# An antibody Fv against a Bacteroidota HMA domain-containing protein

The starting design was an antibody Fv that sat across the helices and adjoining loops of an HMA domain-containing protein from Bacteroidota.

Target sequence: MKKNYELQGMSCAGCVNTVKNVLLQLPGIEDAEIHLHPQSALLTMSEPIDIGELQDQLNKVGNYMIKEVVFQYSKSKIR

Starting design: VH: QVQLQQSGAELARPGASVKLSCKASGYTFTNFWMNWVKQRTGQGLEWIGEIYPGSGRAYYNEKFKGKATLTADKSSSTAYMQLSSLTSEDSAVYFCTRLALGKLDGELERDYWGQGTLVTVSA VL: QAVVTQESALTTSPGETVTLTCRSSTGAVTDRNFANWVQEKPDHLFTGLIGGTSNRLPGVPARFSGSLIGDKAALTITGAQTEDEAIYFCALRIRLTLVFGGGTKLTVL

In silico complex, binder last:
Amino acid sequence: MKKNYELQGMSCAGCVNTVKNVLLQLPGIEDAEIHLHPQSALLTMSEPIDIGELQDQLNKVGNYMIKEVVFQYSKSKIR
Amino acid sequence: QVQLQQSGAELARPGASVKLSCKASGYTFTNFWMNWVKQRTGQGLEWIGEIYPGSGRAYYNEKFKGKATLTADKSSSTAYMQLSSLTSEDSAVYFCTRLALGKLDGELERDYWGQGTLVTVSA
Amino acid sequence: QAVVTQESALTTSPGETVTLTCRSSTGAVTDRNFANWVQEKPDHLFTGLIGGTSNRLPGVPARFSGSLIGDKAALTITGAQTEDEAIYFCALRIRLTLVFGGGTKLTVL
Repeated sequence: MKKNYELQGMSCAGCVNTVKNVLLQLPGIEDAEIHLHPQSALLTMSEPIDIGELQDQLNKVGNYMIKEVVFQYSKSKIR
Repeated sequence: QVQLQQSGAELARPGASVKLSCKASGYTFTNFWMNWVKQRTGQGLEWIGEIYPGSGRAYYNEKFKGKATLTADKSSSTAYMQLSSLTSEDSAVYFCTRLALGKLDGELERDYWGQGTLVTVSA
Repeated sequence: QAVVTQESALTTSPGETVTLTCRSSTGAVTDRNFANWVQEKPDHLFTGLIGGTSNRLPGVPARFSGSLIGDKAALTITGAQTEDEAIYFCALRIRLTLVFGGGTKLTVL
């Protein structure tokens, strides 16, 4: 399945590859598309992966944050 | 000024357990992975596992699952490794180390190694 | 179990360029393996040299450089000095495991 995540803390193109490479160390991740604008990750996963495990991998290579996308977009736009 | 100060030598009997400590100073303990490494006399290095003190989560070399348990105490900036069910194969010098991994933002940090703790298991 | 292989010993002379290599049994070494290089001198004095394939760590002399050469990680010492006589370990991250090589004993004559 594919799941989109927000990322924070990437400042350069080299960060994109580093973040991709460290996330791909997780056995359940089949593919990772890392984007800088906006900072995000689209992960292809064979099974659900706890956000804490994703964050653990990022903590190995820098001060990168990963968050689930949880906003209900249509409700926030009405106001 | 970063220091990793390890506990003193241990002499133990087969079947016992020991708990080694690694006190960190000079940096934010919760923000860096702490690794543990084994070196037997005349042999290379073996990675035991790592812990992230900020989360308390640990990952282990499969060879050491059930042998080693990694913990961290944030309030004392101290990492611990317990070795259980000791055998003569556990006799070695054990190191804690903060390894620098590809941090690209800002300056890279040095690797830091503790001085090592000798564990001797004898009947 | 992944095996990381290094030359067991190399000999060089002061002023020479020497390259140490680090091979993985699981395939080609790439930036995904975050190759690290560590120097060991007598009495368990460990000094980190290179992190993440090629990043020279703070305080490490400029004669040390890390790279990928073919399918291997490499540590190059350009203009070896007598104090560079030591054991050099590489470590590769292979999935969730960090795997050390057997170490290369470098002699500088």

All structures, and all gains or losses in binding, were computed rather than measured. Residues are numbered sequentially along each chain, not by an antibody scheme.

Heavy-chain W33, Y52, R57 and Y59 gathered around the target helix bearing D56, N59 and K60, while heavy-chain E50 paired with that lysine. In CDR-H3, D105 reached target S11 and C15. Light-chain R32 and F34 lay along the helix bearing target N21, and light-chain R93 and L96 sat near target K60 and P27, respectively.

## The heavy-chain loops and CDR-L1

For the heavy-chain E50→I/R57→L/G102→W variant, predicted binding was far worse than for the starting design. Hydrophobic side chains could not keep the salt bridges from E50 to target K60 and from R57 to target D56, and tryptophan added bulk beside target V61. No reliable pose emerged to distinguish these possible causes.

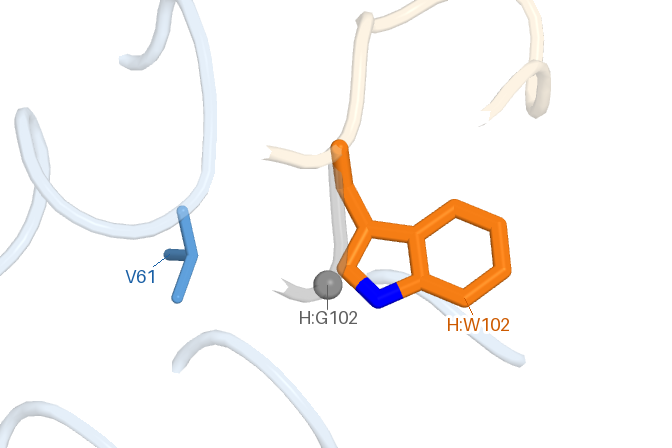
Heavy-chain G102→W is overlaid on the earlier pose near target V61, with the old residue gray, the new one orange and the target blue. Each close-up shows one of several predicted models, with close polar atoms joined by dashes; the text follows the consensus of the predictions, so the two can differ.

Engineered into the starting design, heavy-chain R57→D/G102→P with light-chain F34→L greatly loosened predicted binding. The variant could not be placed with confidence. Aspartate may have repelled target D56, proline may have constrained CDR-H3, and leucine offered less surface than the ring that had covered target T18, N21, V22 and V61.

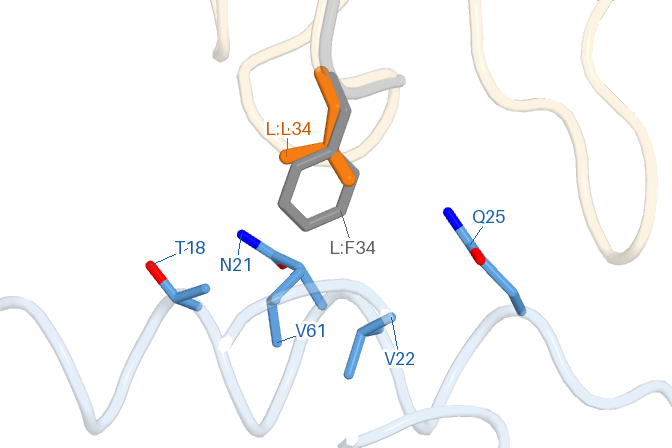
Light-chain F34→L is overlaid on the earlier pose beside target T18, N21, V22, Q25 and V61.

Modeling suggested that heavy-chain W33→L alone greatly weakened binding. Tryptophan had rested against target D56, N59 and K60 and hydrogen-bonded to the D56 backbone. Leucine has neither the broad ring nor its NH donor, which probably explains why no dependable pose remained.

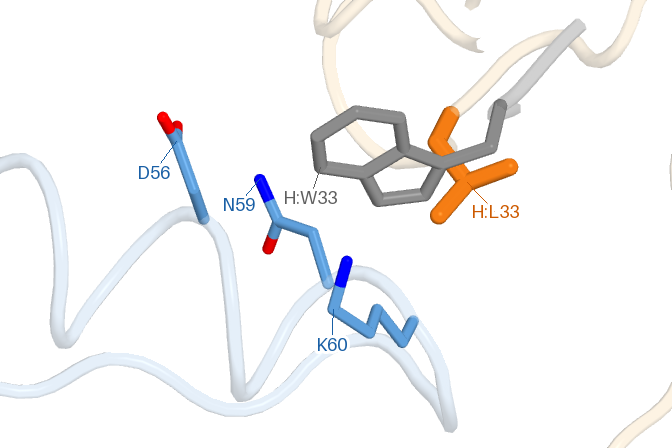
Heavy-chain W33→L is shown with target D56, N59 and K60.

For heavy-chain Y52→L/D105→G with light-chain R95→K, the interface was predicted to bind far worse, and its geometry was uncertain. Y52 had contacted target N59, whereas R95 had only grazed target Q25 and P27. Glycine removed the D105 side chain, which had hydrogen-bonded to target S11 and lain against C15, although its share of the loss was not isolated.

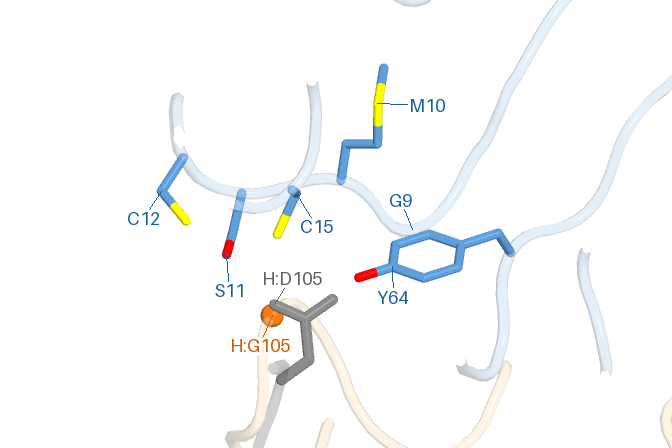
Heavy-chain D105→G is shown near target S11, C12, C15 and Y64.

Introduced into the starting design, light-chain R32→W loosened predicted binding. Tryptophan kept the contact with target N21 and the backbone hydrogen bond to Q25, and also reached N17 and T18. However, light-chain F34 lost target N21 and V22, and heavy-chain W33 lost its hydrogen bond, suggesting that the larger ring fitted at the expense of existing contacts.

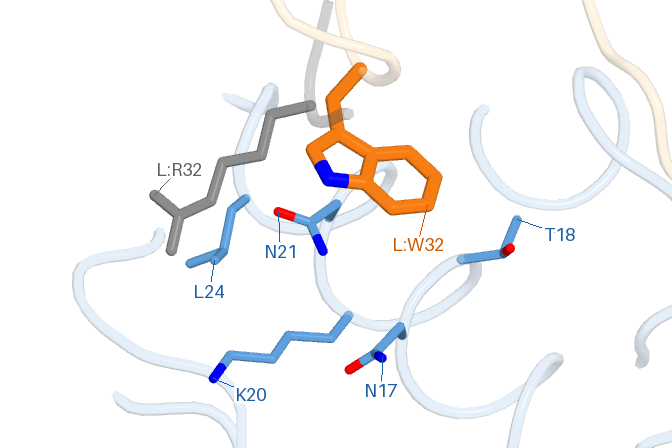
Light-chain R32→W is shown with target N17, T18, K20, N21 and L24.

Modeling indicated that heavy-chain R57→E/K103→D/D105→N bound far more weakly than the starting design. Glutamate put a like charge where arginine had paired with target D56. The other replacements reversed a charge near target V61 and neutralized the partner of target S11. Without a trustworthy pose, repulsion remained only a plausible explanation.

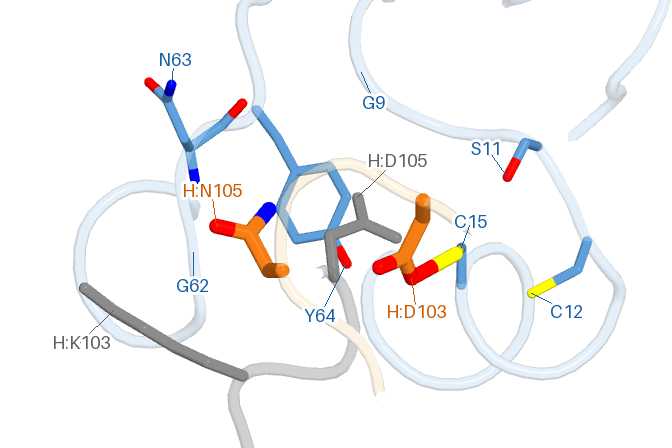
Heavy-chain K103→D/D105→N is shown near target S11, C15, G62, N63 and Y64.

For the heavy-chain W33→A/Y52→I/S55→Y variant, computed binding was far worse. Aromatic rings were removed beside target N59, and a bulky one replaced a serine at the fringe of target D56. No pose was well supported, but the result was consistent with the earlier sensitivity of W33.

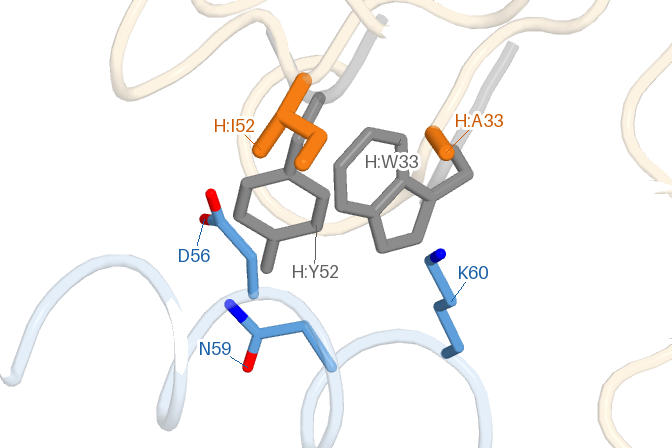
Heavy-chain W33→A/Y52→I is overlaid on the earlier pose with target D56, N59 and K60.

Built into the starting design, heavy-chain R57→Y/L101→Q with light-chain R32→K sharply reduced predicted binding and left the pose unresolved. L101 had only skimmed target K60 and V61, and lysine preserved the charge beside target N21. Loss of the R57 salt bridge to target D56 was therefore a likely contributor. None of the replacements up to this point was kept.

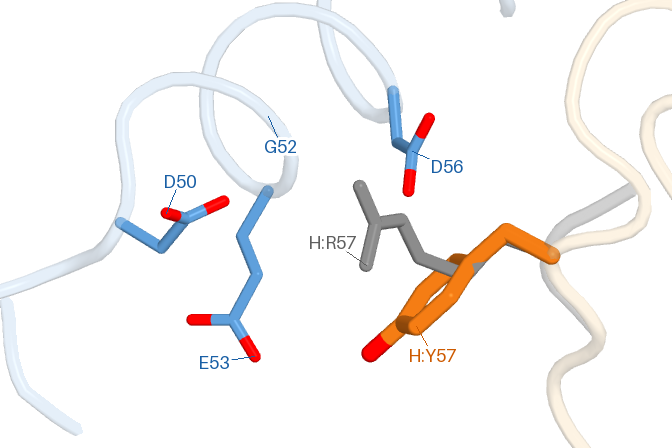
Heavy-chain R57→Y is overlaid on the earlier pose near target D50, G52, E53 and D56.

## CDR-H2, CDR-H3 and the light-chain rim

The modeled complex suggested that heavy-chain Y52→L/L104→G/L108→F tightened binding, and this variant became the best design so far. L108 had made no persistent contact, whereas phenylalanine lay against target V61, G62 and N63, where a flat ring could cover valine and exposed backbone. L52 met target D56 where tyrosine had met N59, and position 104 stayed marginal.

Nearby, heavy-chain S55 gained a hydrogen bond to target D56, and heavy-chain Y59 switched its own from target D56 to E53. Light-chain F34 lost target V61. The new ring offered a reasonable explanation for the gain, but no single replacement could be credited.

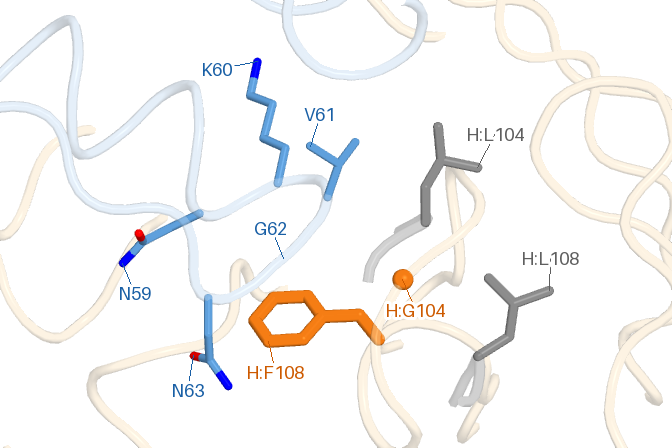
Heavy-chain L104→G/L108→F is shown with target N59 through N63, with the old binder overlaid on the new pose.

For heavy-chain R57→I, predicted binding was far worse than for this new best design. Arginine had formed salt bridges with target D50 and D56 and leaned on E53, and without it no credible pose was found. Together with the earlier leucine, aspartate, glutamate and tyrosine variants, this suggested that the acidic patch needed a long, positive side chain.

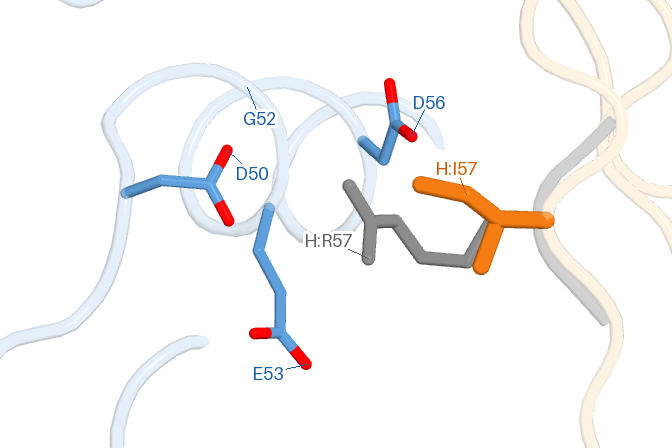
Heavy-chain R57→I is overlaid on the earlier pose beside target D50, G52, E53 and D56.

Engineered into the best design so far, heavy-chain F108→L with light-chain D31→T/R95→G greatly loosened predicted binding. The pose shifted, and neither L108 nor G95 held a lasting contact. T31 hydrogen-bonded to target N59, but heavy-chain W33 lost its contact there. Removing the ring from target V61, G62 and N63 may have helped unseat the Fv.

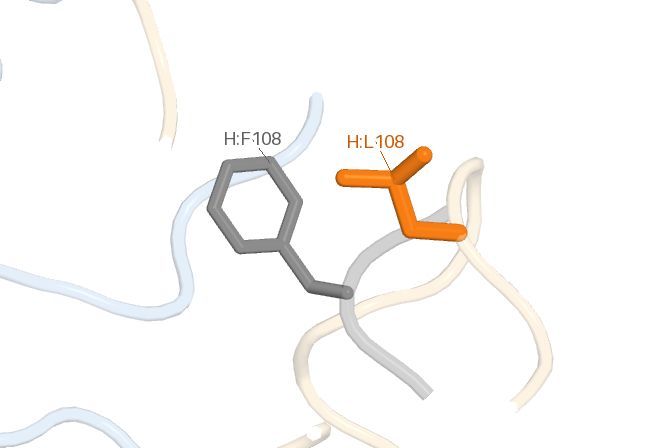
Heavy-chain F108→L is shown with the old binder overlaid on the new pose and no target residue close enough to draw.

The modeled complex suggested that heavy-chain G104→P weakened binding. Glycine had only brushed target V61, whereas proline made a backbone hydrogen bond to target S11, and heavy-chain G102 gained one to target V61. Yet heavy-chain F108 lost target V61, G62 and N63. Proline probably reshaped the loop in a way that the added bonds could not offset.

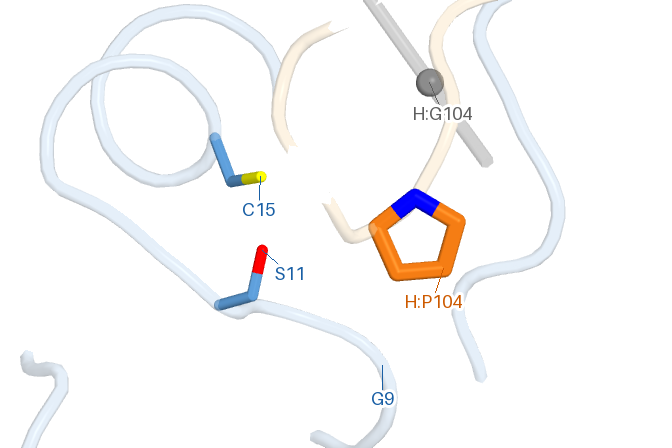
Heavy-chain G104→P is shown near target G9, S11 and C15, with the old binder overlaid on the new pose.

## CDR-L3 and the surrounding loops

For the light-chain R93→A variant, the interface was predicted to bind better. Arginine had contacted target Q25 but also held a positive charge close to target K60. Alanine gave up most of that contact and presumably relieved the repulsion. Light-chain D31 gained a hydrogen bond to target N17, and light-chain F34 exchanged target Q25 for V61. The replacement was carried forward.

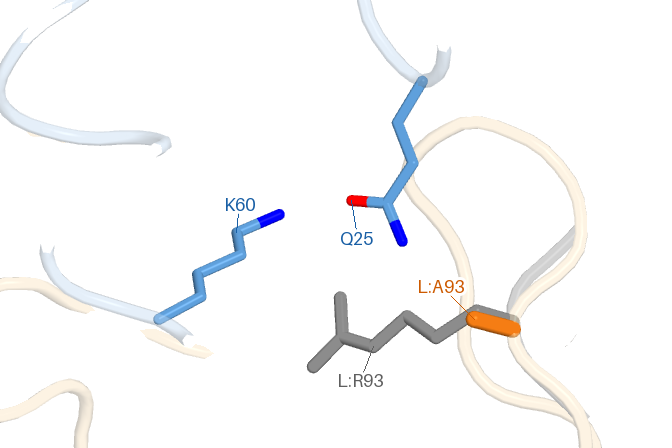
Light-chain R93→A is shown with target Q25 and K60.

Added to this updated design, heavy-chain N31→E/F108→A with light-chain D31→L loosened predicted binding. The backbone hydrogen bond from N31 to target N59 disappeared, as did the bond from D31 to target N17. Alanine also fell short of the surface that F108 had covered. Any of these losses could have contributed.

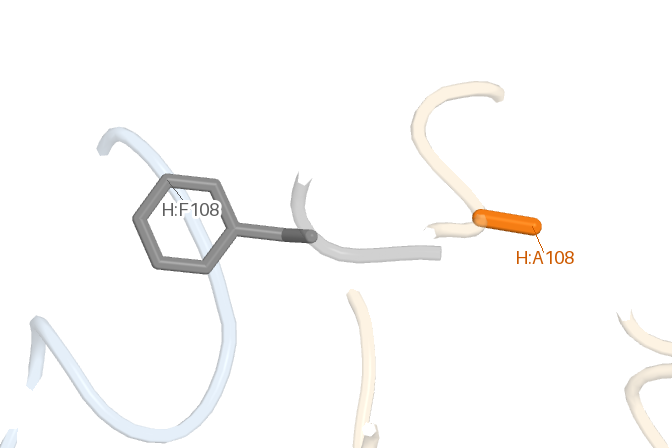
Heavy-chain F108→A is shown with the old binder overlaid on the new pose and no target residue within drawing range.

Modeling suggested that light-chain L96→S, versus the best design so far, greatly weakened binding. Leucine had nestled against target Q25 and P27, whereas serine made only glancing contact, and the bond from light-chain D31 to target N17 was lost. A small polar group seemed a poor substitute for a hydrophobic side chain beside the proline ring.

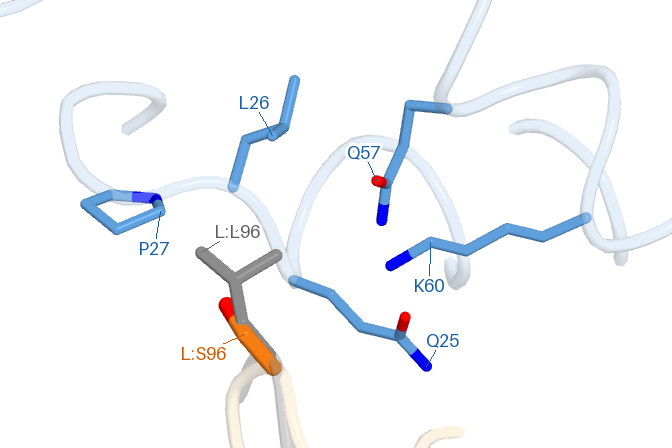
Light-chain L96→S is shown with target Q25, L26, P27, Q57 and K60.

For the light-chain R95→K variant, predicted binding was about the same, and the replacement was not kept. Arginine had rested on target P27, while lysine only grazed target Q25. The P27 contact made from this position apparently mattered little, at least with the charge preserved.

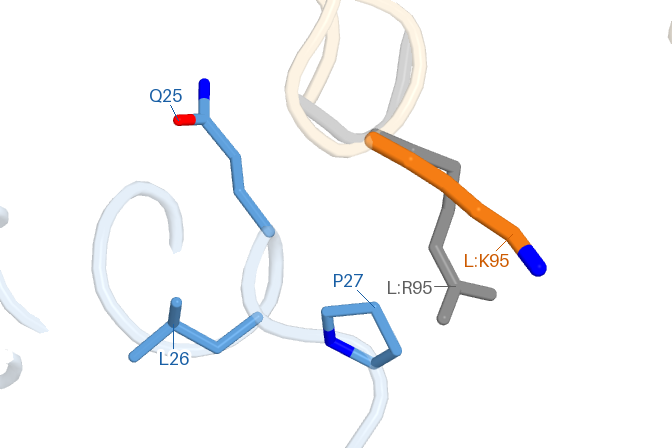
Light-chain R95→K is shown beside target Q25, L26 and P27.

## The whole interface

The best design overall combined heavy-chain Y52→L/L104→G/L108→F with light-chain R93→A. It was predicted to bind far better than the starting design, with a confidently modeled interface.

Final design: VH: QVQLQQSGAELARPGASVKLSCKASGYTFTNFWMNWVKQRTGQGLEWIGEILPGSGRAYYNEKFKGKATLTADKSSSTAYMQLSSLTSEDSAVYFCTRLALGKGDGEFERDYWGQGTLVTVSA VL: QAVVTQESALTTSPGETVTLTCRSSTGAVTDRNFANWVQEKPDHLFTGLIGGTSNRLPGVPARFSGSLIGDKAALTITGAQTEDEAIYFCALAIRLTLVFGGGTKLTVL

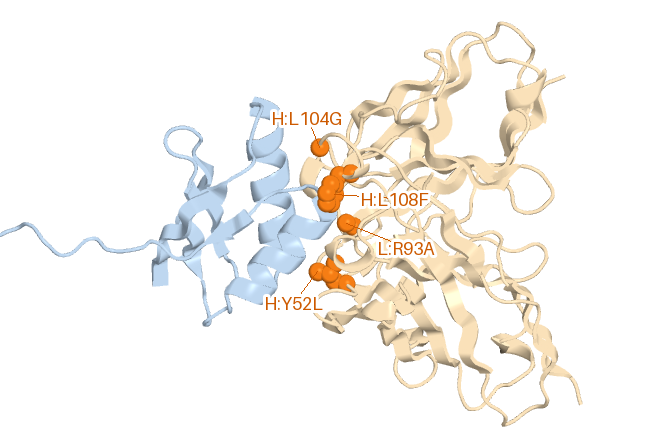
The final complex is shown with the target pale blue, the binder pale orange and the side chains that differ from the start as orange spheres.

Along the target helix from E53 to K60, the predictions favored a broad ring with a hydrogen-bond donor at heavy-chain W33 and a long, positive side chain at heavy-chain R57. Beside target Q25 and P27, they favored hydrophobic bulk at light-chain L96. Single replacements also supported a small, neutral residue at light-chain position 93 and glycine over proline at heavy-chain position 104.

Less direct evidence favored aromatic rings at heavy-chain F108, over target V61 to N63, and at light-chain F34, against target N21, V22 and V61. The preferred interface also paired heavy-chain E50 with target K60 and light-chain D31 with target N17, though neither was tested alone. The predictions argued against removing the positive charge facing target D56, placing one beside target K60, or adding bulk or rigidity that gained new contacts while displacing established ones.